The target, a DUF3144 domain-containing protein from Pseudomonadota: MNKDLNFSSNDAIQIQRFAEQSLEEISKRAKEDGMDLLGLHSAICVGAVGWLTNHVGSDRTSEMLTQLAAVIKDSNLEDEVNS

The starting design, a 94-residue minibinder: SKPTKKEKKELEKEIKKLGKAVDKIIAKAKKRNGNKKLKFTKKEKREMVKRARKVLRLARKVRVKKYIVIAYAVLALADGDEILAYMLLAYAGQ

Computed backbone of the complex, before any changes:
């Protein structure tokens, strides 16, 4: 029996909150251990991409990441504000 | 060109309308589809797109990154891309 996750705005908020709290906890512990946080977040990102690749495939994952990158670029409001 | 109080107030009103519309549409789709992938009617997709595009325009003008990204998340949802919608909502929370 196949189980599909149903998307909803409430479920997405709950998962987002859980992910944010988890990353904050991981980051705090890593910082206390002297770990480079840029390296940590990069490794976590790649790990999550790997999980997506294994579960939805390379083509689908690549498409989603491409669209995410486009949104990041289009949502950038501050090109030259910070020096 | 800084955003006015009127424009900020309009954006807040429209983001609330978008949220209510999306929640209602998702609830109806869940009743139709059960635990399966959400499928929206053509009318429902059109409403999500219309409202999301209005929020996008206002959020760009008011310069609120969070609402720009949320508008894109709803557009992805209307296109049937639940995973992308999910990723964009998570990014909006950053």
């Amino acid at each position: 029996m196949n189980k599909d996750l149903n998307f909803s705005s409430n479920d997405a908020i709950q998962i987002q909150r859980f992910a944010e709290q988890s990353l904050e906890e991981i980051s705090k512990r890593a910082k206390e251990d002297g770990m480079d946080l840029l390296g940590l977040h990069s490794a976590i990102c790649v790990g999550a991409v790997g999980w997506l690749t294994n579960h939805v495939g390379s083509d689908r994952t690549s498409e989603m990441l491409t669209q995410l990158a486009a949104v990041i670029k289009d949502s950038n409001l501050e090109d030259e504000v910070n020096s | 060109s800084k955003p006015t109080k009127k424009e900020k107030k309009e954006l807040e009103k429209e983001i609330k309308k978008l949220g209510k519309a999306v929640d209602k549409i998702i609830a109806k789709a869940k009743k139709r589809n059960g635990n399966k992938k959400l499928k929206f009617t053509k009318k429902e997709k059109r409403e999500m797109v219309k409202r999301a595009r209005k929020v996008l325009r206002l959020a760009r003008k008011v310069r609120v990154k969070k609402y720009i990204v949320i508008a894109y998340a709803v557009l992805a949802l209307a296109d049937g891309d639940e995973i992308l919608a999910y990723m964009l909502l998570a990014y909006a929370g950053q």

The site has two main parts. One is a loop near the target's N-terminus that presents F7. The other is a helical stretch running from R60 past M64, L68 and V71 to D74 and S75, with L77 just beyond. The binder meets both mostly with its third and fourth helices.

All structures and binding outcomes here are computed, not measured. Each trial mutates the reference, the best binder so far.

Trial 1 changes R to T at position 63 and D to N at position 81, and predicted binding is weaker than the reference's. No reliable pose emerges. Both positions sit in binder loops, where R63 hydrogen-bonded to the backbone of target L77 and D81 formed a salt bridge with target R60. Threonine lacks the reach and asparagine the charge, so either could be responsible.

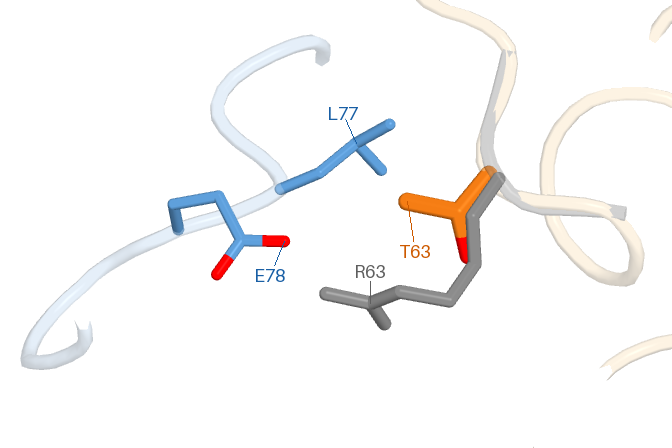
R to T at position 63, laid onto the earlier design's pose near target L77 and E78, with the old side chain gray, the new one orange and target residues blue. Dashes in these pictures mark polar contacts in a single prediction; only those that persist from model to model count as bonds in the text.

Trial 2 tests K to E at position 65 with L to Y at position 88, and the computed call is unfavorable. Again the model cannot place the binder confidently. K65, in helix 3, rested on target S75, and L88, in helix 4, on target L68 and V71. Glutamate may be unwelcome near the target's acidic tail, or tyrosine too bulky for that patch.

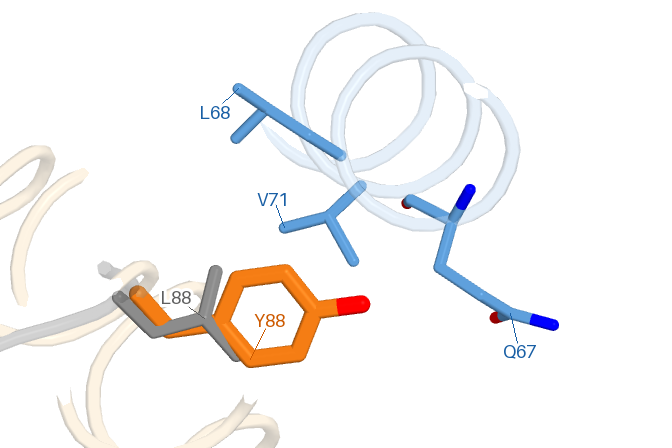
L to Y at position 88, beside target Q67, L68 and V71.

In trial 3, K to R at position 65 and Y to N at position 86 are predicted to make a better binder. R65 only grazes target S75 and L77. In helix 4, Y86 lay against target F7, A12 and I15, whereas N86 hydrogen-bonds to target S8, so a small polar group may suit the loop's edge better than a ring. Binder Y67 also picks up target M1. Both mutations enter the reference.

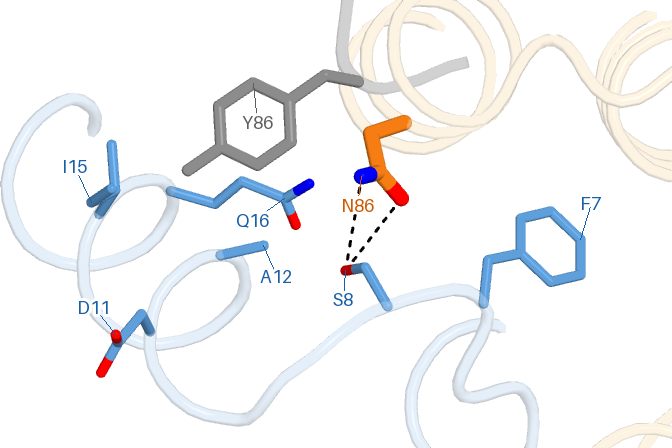
Y to N at position 86, among target F7, S8, A12, I15 and Q16.

Trial 4 brings Y to W at position 72 and D to E at position 81, with predicted binding about equivalent. In helix 3, tryptophan keeps tyrosine's contact with target V71 and its hydrogen bond to target D74. E81 keeps the bridge to target R60 but comes near the like charge of target E63. The main interactions survive, and the reference stays.

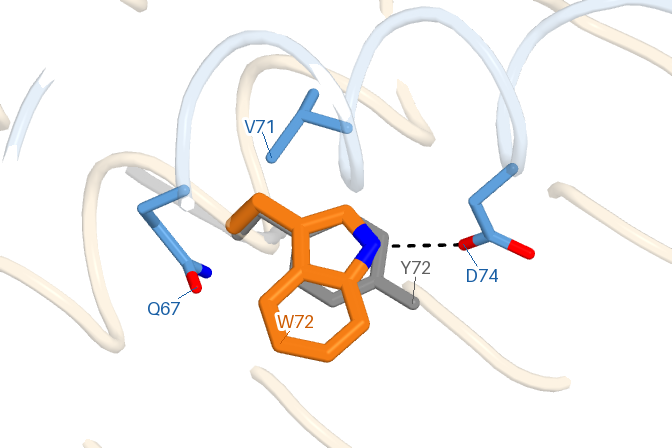
Y to W at position 72, near target Q67, V71 and D74.

For trial 5, G to I at position 19 and I to Y at position 83, the prediction is unfavorable. The complex has no dependable pose. G19, in helix 1, just brushed target L5, while I83, in helix 4, leaned on target M64. Both replacements add bulk, possibly more than these spaces hold.

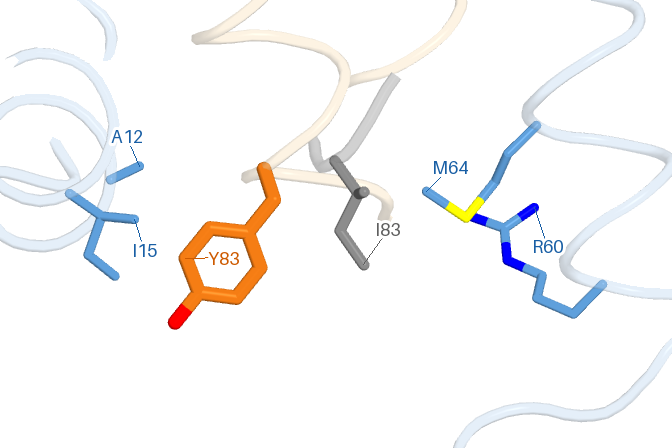
I to Y at position 83, with target A12, I15, R60 and M64.

Trial 6 makes I to H at position 26 and Y to H at position 72, and a better binder is expected. In helix 1, H26 still touches target F7 and adds a hydrogen bond to its backbone. H72 holds target V71 and D74 with a smaller ring, and binder I68 now reaches D74 too. Histidine can both pack and hydrogen-bond, which may help at either position. The pair is carried forward.

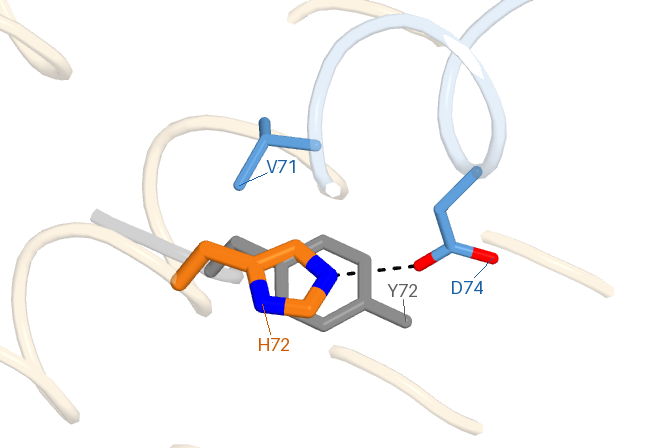
Y to H at position 72, next to target V71 and D74.

Trial 7 combines V to L at position 74, L to A at position 77 and L to V at position 89, and modelled binding is weaker. All three binder residues, from helices 3 and 4, touch target F7 before and after. Two get smaller, perhaps loosening the fit around the ring, and binder M87 loses target M64.

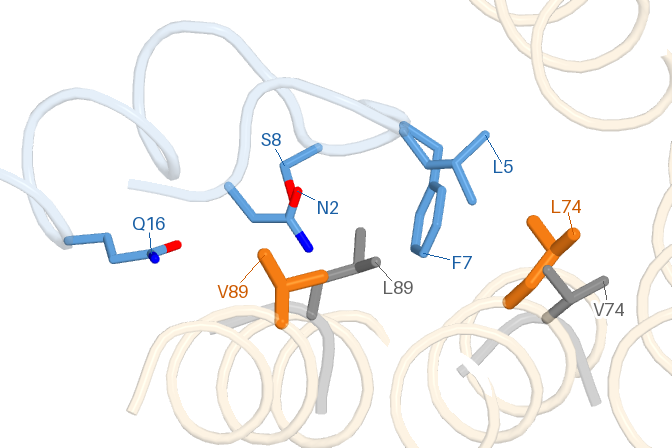
L to V at position 89 and V to L at position 74, around target L5, F7, S8 and Q16.

Trial 8 tries H to I at position 26, R to G at position 63 and H to K at position 72, and the computed call is strongly unfavorable. No trustworthy pose remains. The old side chains hydrogen-bonded to the target at F7, L77 and D74, respectively. Blame cannot be divided, though this is the second loss of R63 to coincide with an uncertain pose.

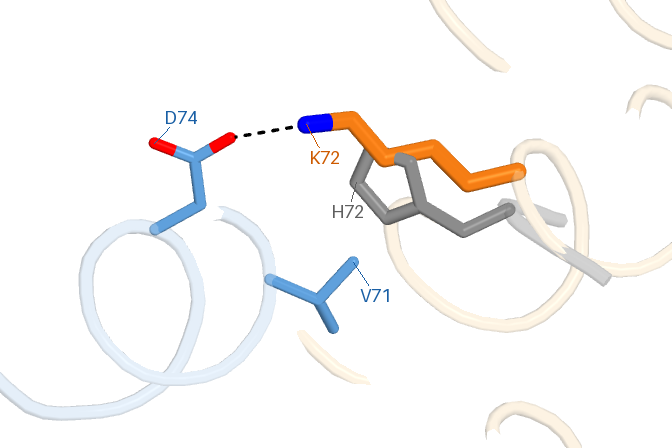
H to K at position 72, by target V71 and D74.

In trial 9, L to H at position 88 and Q to H at position 94 are predicted to leave binding essentially unchanged. H88 covers target L68 and V71 as leucine did, and H94, at the binder's tip, keeps the hydrogen bond to target E20. Position 88 apparently tolerates a small ring. Neither mutation is kept.

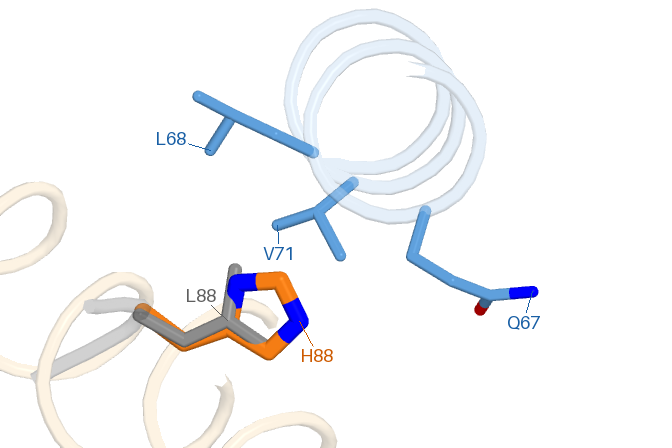
L to H at position 88, facing target Q67, L68 and V71.

Trial 10 changes I to F at position 15, V to I at position 69 and I to L at position 83, and predicted binding is stronger. In helix 1, F15 reaches target D4, where isoleucine had no lasting contact. I69, in helix 3, extends from target V71 to S75 as well. L83 settles onto target M64, which I83 was by now only skimming. Modest hydrophobic adjustments seem to fill gaps, and all three join the reference.

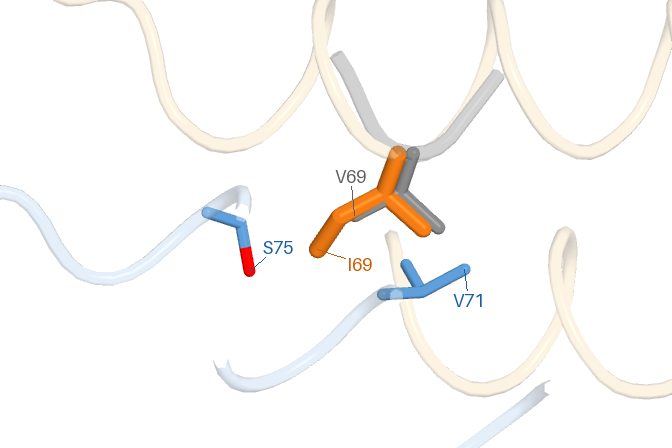
V to I at position 69, against target V71 and S75.

Trial 11 takes R to K at position 65 and N to Y at position 86, and the prediction is strongly unfavorable. K65 gains a hydrogen bond to target N76, but Y86 trades the one to target S8 for packing on S8 and A12. Binder A85 loses target F7, and binder Q94 loses target E20. This reverses trial 3 and supports that pair without separating its members.

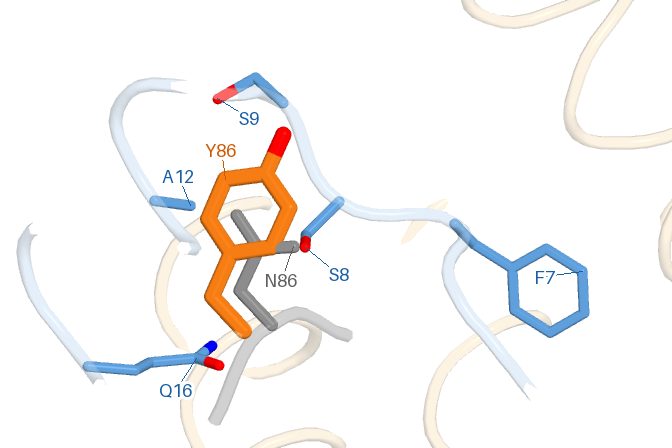
N to Y at position 86, near target F7, S8, S9, A12 and Q16.

In trial 12, R to K at position 65 and M to A at position 87 are expected to give a poorer binder. K65 sits closer against target S75 and L77 than arginine did. In helix 4, however, alanine cannot span target M64 and L68 as methionine did. Binder Y91 also loses target L68, and binder F15 loses target D4. The vacated hydrophobic patch is a plausible cause, though lysine may contribute.

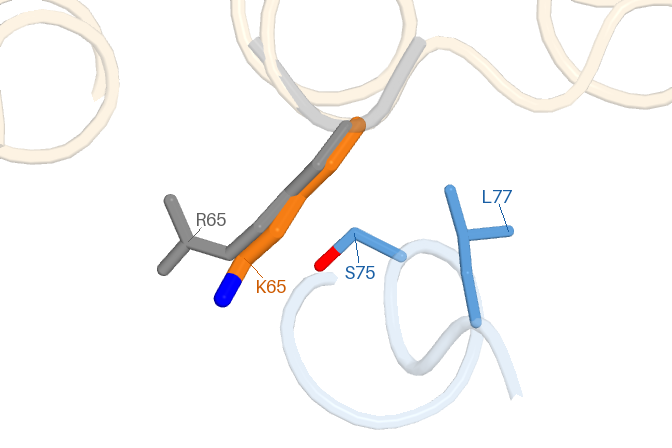
R to K at position 65, beside target S75 and L77.

Trial 13 pairs H to T at position 26 with L to I at position 88, and computed binding is stronger. T26 gives up histidine's contacts with target F7, and I88 keeps target V71 but drops L68. Those losses don't explain the gain. The target's loop may seat differently, since binder A73 now meets F7 and binder L89 meets N6. Both mutations are carried forward, so the H26 hydrogen bond appears dispensable.

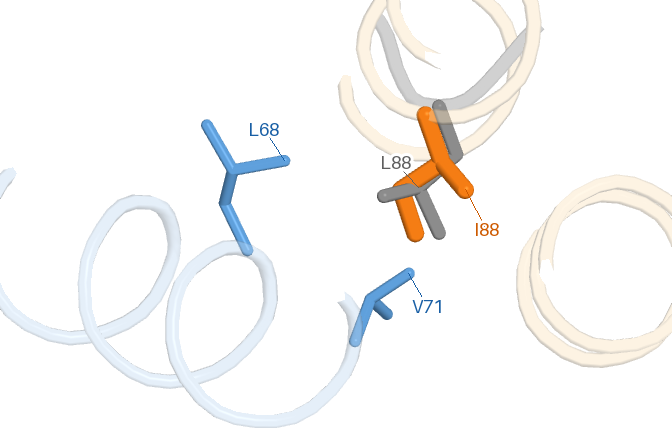
L to I at position 88, with target L68 and V71.

For trial 14, V to N at position 74 and A to V at position 90, the modelled call is unfavorable. V74 lay on target L5, whereas N74 lies on target F7, and position 90 touches target Q16 either way. Binder L18 loses L5 as well, while binder L89 moves from target N6 to L5. A polar amide may be a poor partner for these greasy loop residues.

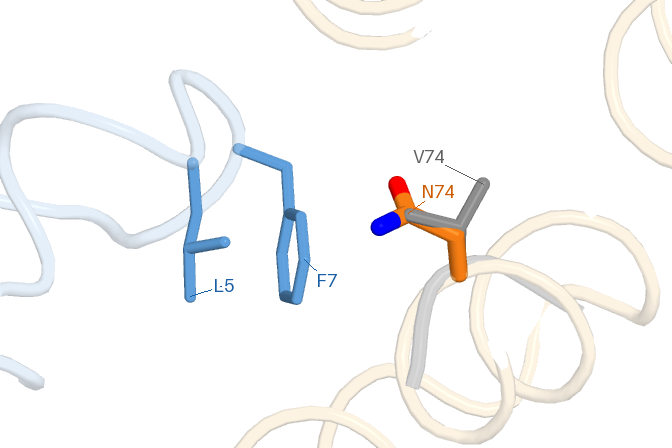
V to N at position 74, near target L5 and F7.

In trial 15, L to Q at position 83, L to F at position 84 and M to L at position 87 are predicted to make a much poorer binder. The pose shifts. F84 spreads from target Q67 onto M64 and L68, while Q83 and L87 leave that helix for target A12 and Q16. Binder R63 and I68 lose their packing on target L77 and S75. Reshaping this face of helix 4 seems to unseat distant contacts.

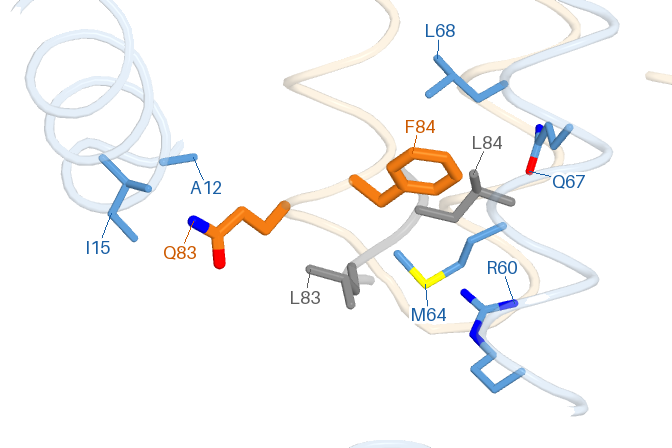
L to F at position 84 and L to Q at position 83, among target A12, R60, M64, Q67 and L68.

Trial 16 brings I to Q at position 70, H to L at position 72 and L to Y at position 83, and predicted binding is far weaker. The model settles on no convincing pose. Glutamine puts a polar group where I70, in helix 3, met target L5. Leucine cannot make histidine's hydrogen bond to target D74, and tyrosine again replaces a smaller partner for target M64. Any of these could matter.

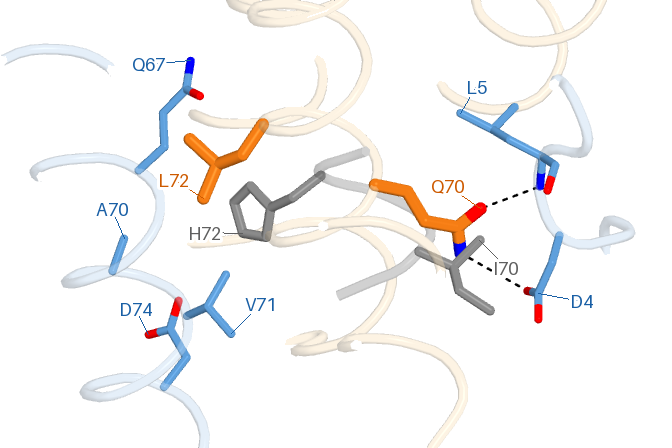
H to L at position 72 and I to Q at position 70, with target D4, L5, V71 and D74.

Trial 17 tests K to T at position 30 with N to S at position 86, and the computed call is unfavorable. Position 30, in helix 1, has no steady hold on the target either way. S86 only brushes target S8 and A12, suggesting that serine is too short to keep asparagine's hydrogen bond. A new salt bridge from binder R63 to target E80 does not compensate.

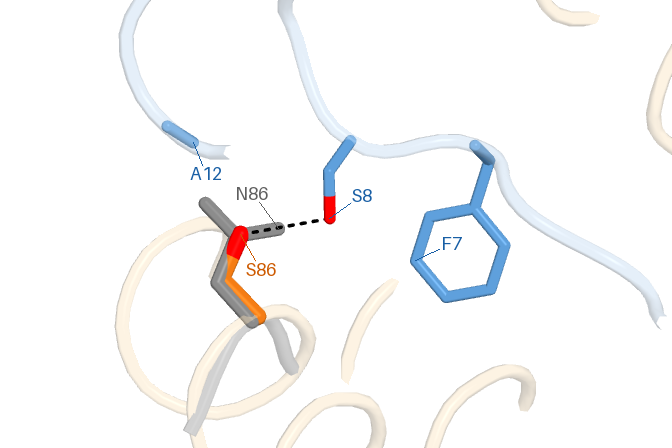
N to S at position 86, by target F7, S8 and A12.

In trial 18, L to I at position 56 and R to F at position 60 are expected to give a much poorer binder. Both sit in helix 2. I56 loses only a glancing contact with target D74, but F60 exchanges a salt bridge to D74 for packing on target L77. Binder R63 also loses its hydrogen bond to that leucine's backbone. The missing charge pair is the likelier cause.

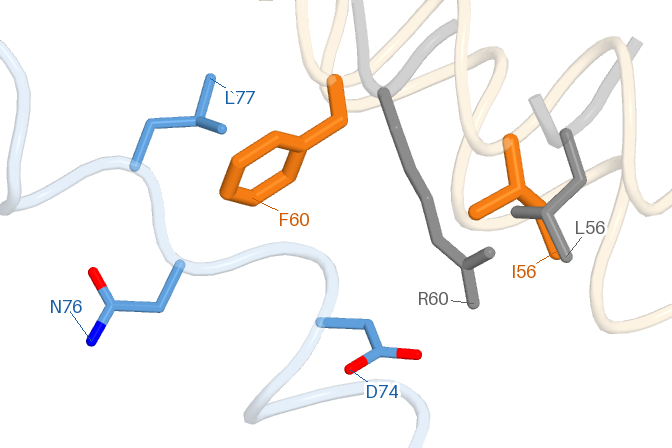
R to F at position 60 and L to I at position 56, near target D74, N76 and L77.

Trial 19 changes V to L at position 64 and M to L at position 87, and modelled binding is weaker. Position 64, in a binder loop, grazes target L77 before and after. L87 scarcely reaches target M64 and loses L68, so methionine's long, flexible chain probably fits here better than a branched one.

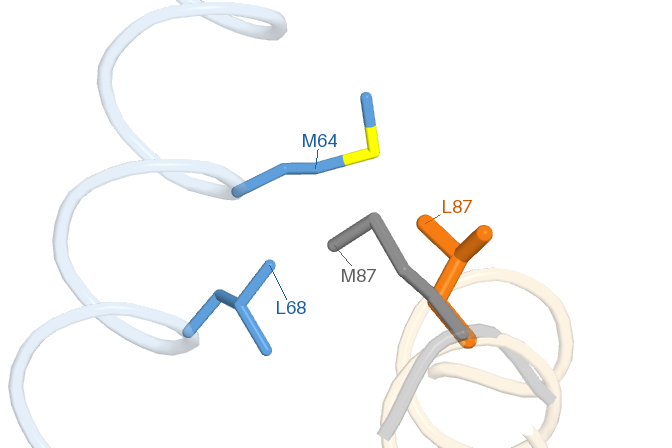
M to L at position 87, facing target M64 and L68.

The best design overall is the one from trial 13. It has a confidently modelled interface and is predicted to bind far better than the start. It carries F15, T26, R65, I69, H72, L83, N86 and I88, although its F15 no longer makes steady contact with the target.

Its sequence: SKPTKKEKKELEKEFKKLGKAVDKITAKAKKRNGNKKLKFTKKEKREMVKRARKVLRLARKVRVRKYIIIAHAVLALADGDELLANMILAYAGQ

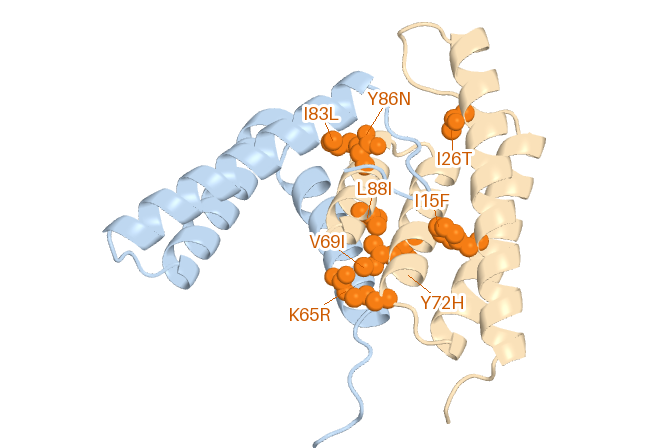
The final complex, with the target pale blue, the binder pale orange and side chains that differ from the start as orange spheres.

For this target, the predictions favor two hydrophobic surfaces edged with polar anchors. Target L5 and F7 want nonpolar neighbors, supplied by binder L18, V22, I70, A73, V74, L77, A85 and L89. Along target M64, L68, V71 and I72, the favored partners are binder L83, M87, I69, I88 and Y91, with methionine's reach apparently important at 87. Among the anchors, binder R60 pairs with target D74, and binder D81 with target R60. Binder R63 holds the backbone of target L77 and pairs with target D79. Position 72 suits a hydrogen-bonding ring between target V71 and D74, and position 86 suits asparagine facing target S8, with arginine kept at 65.

The predictions argue against removing either arginine at 60 or 63, putting tyrosine at 83 or 86, shortening 87, or placing polar residues against target L5. Every trial changed several residues at once, so these preferences are inferences, firmest where the same pattern recurs.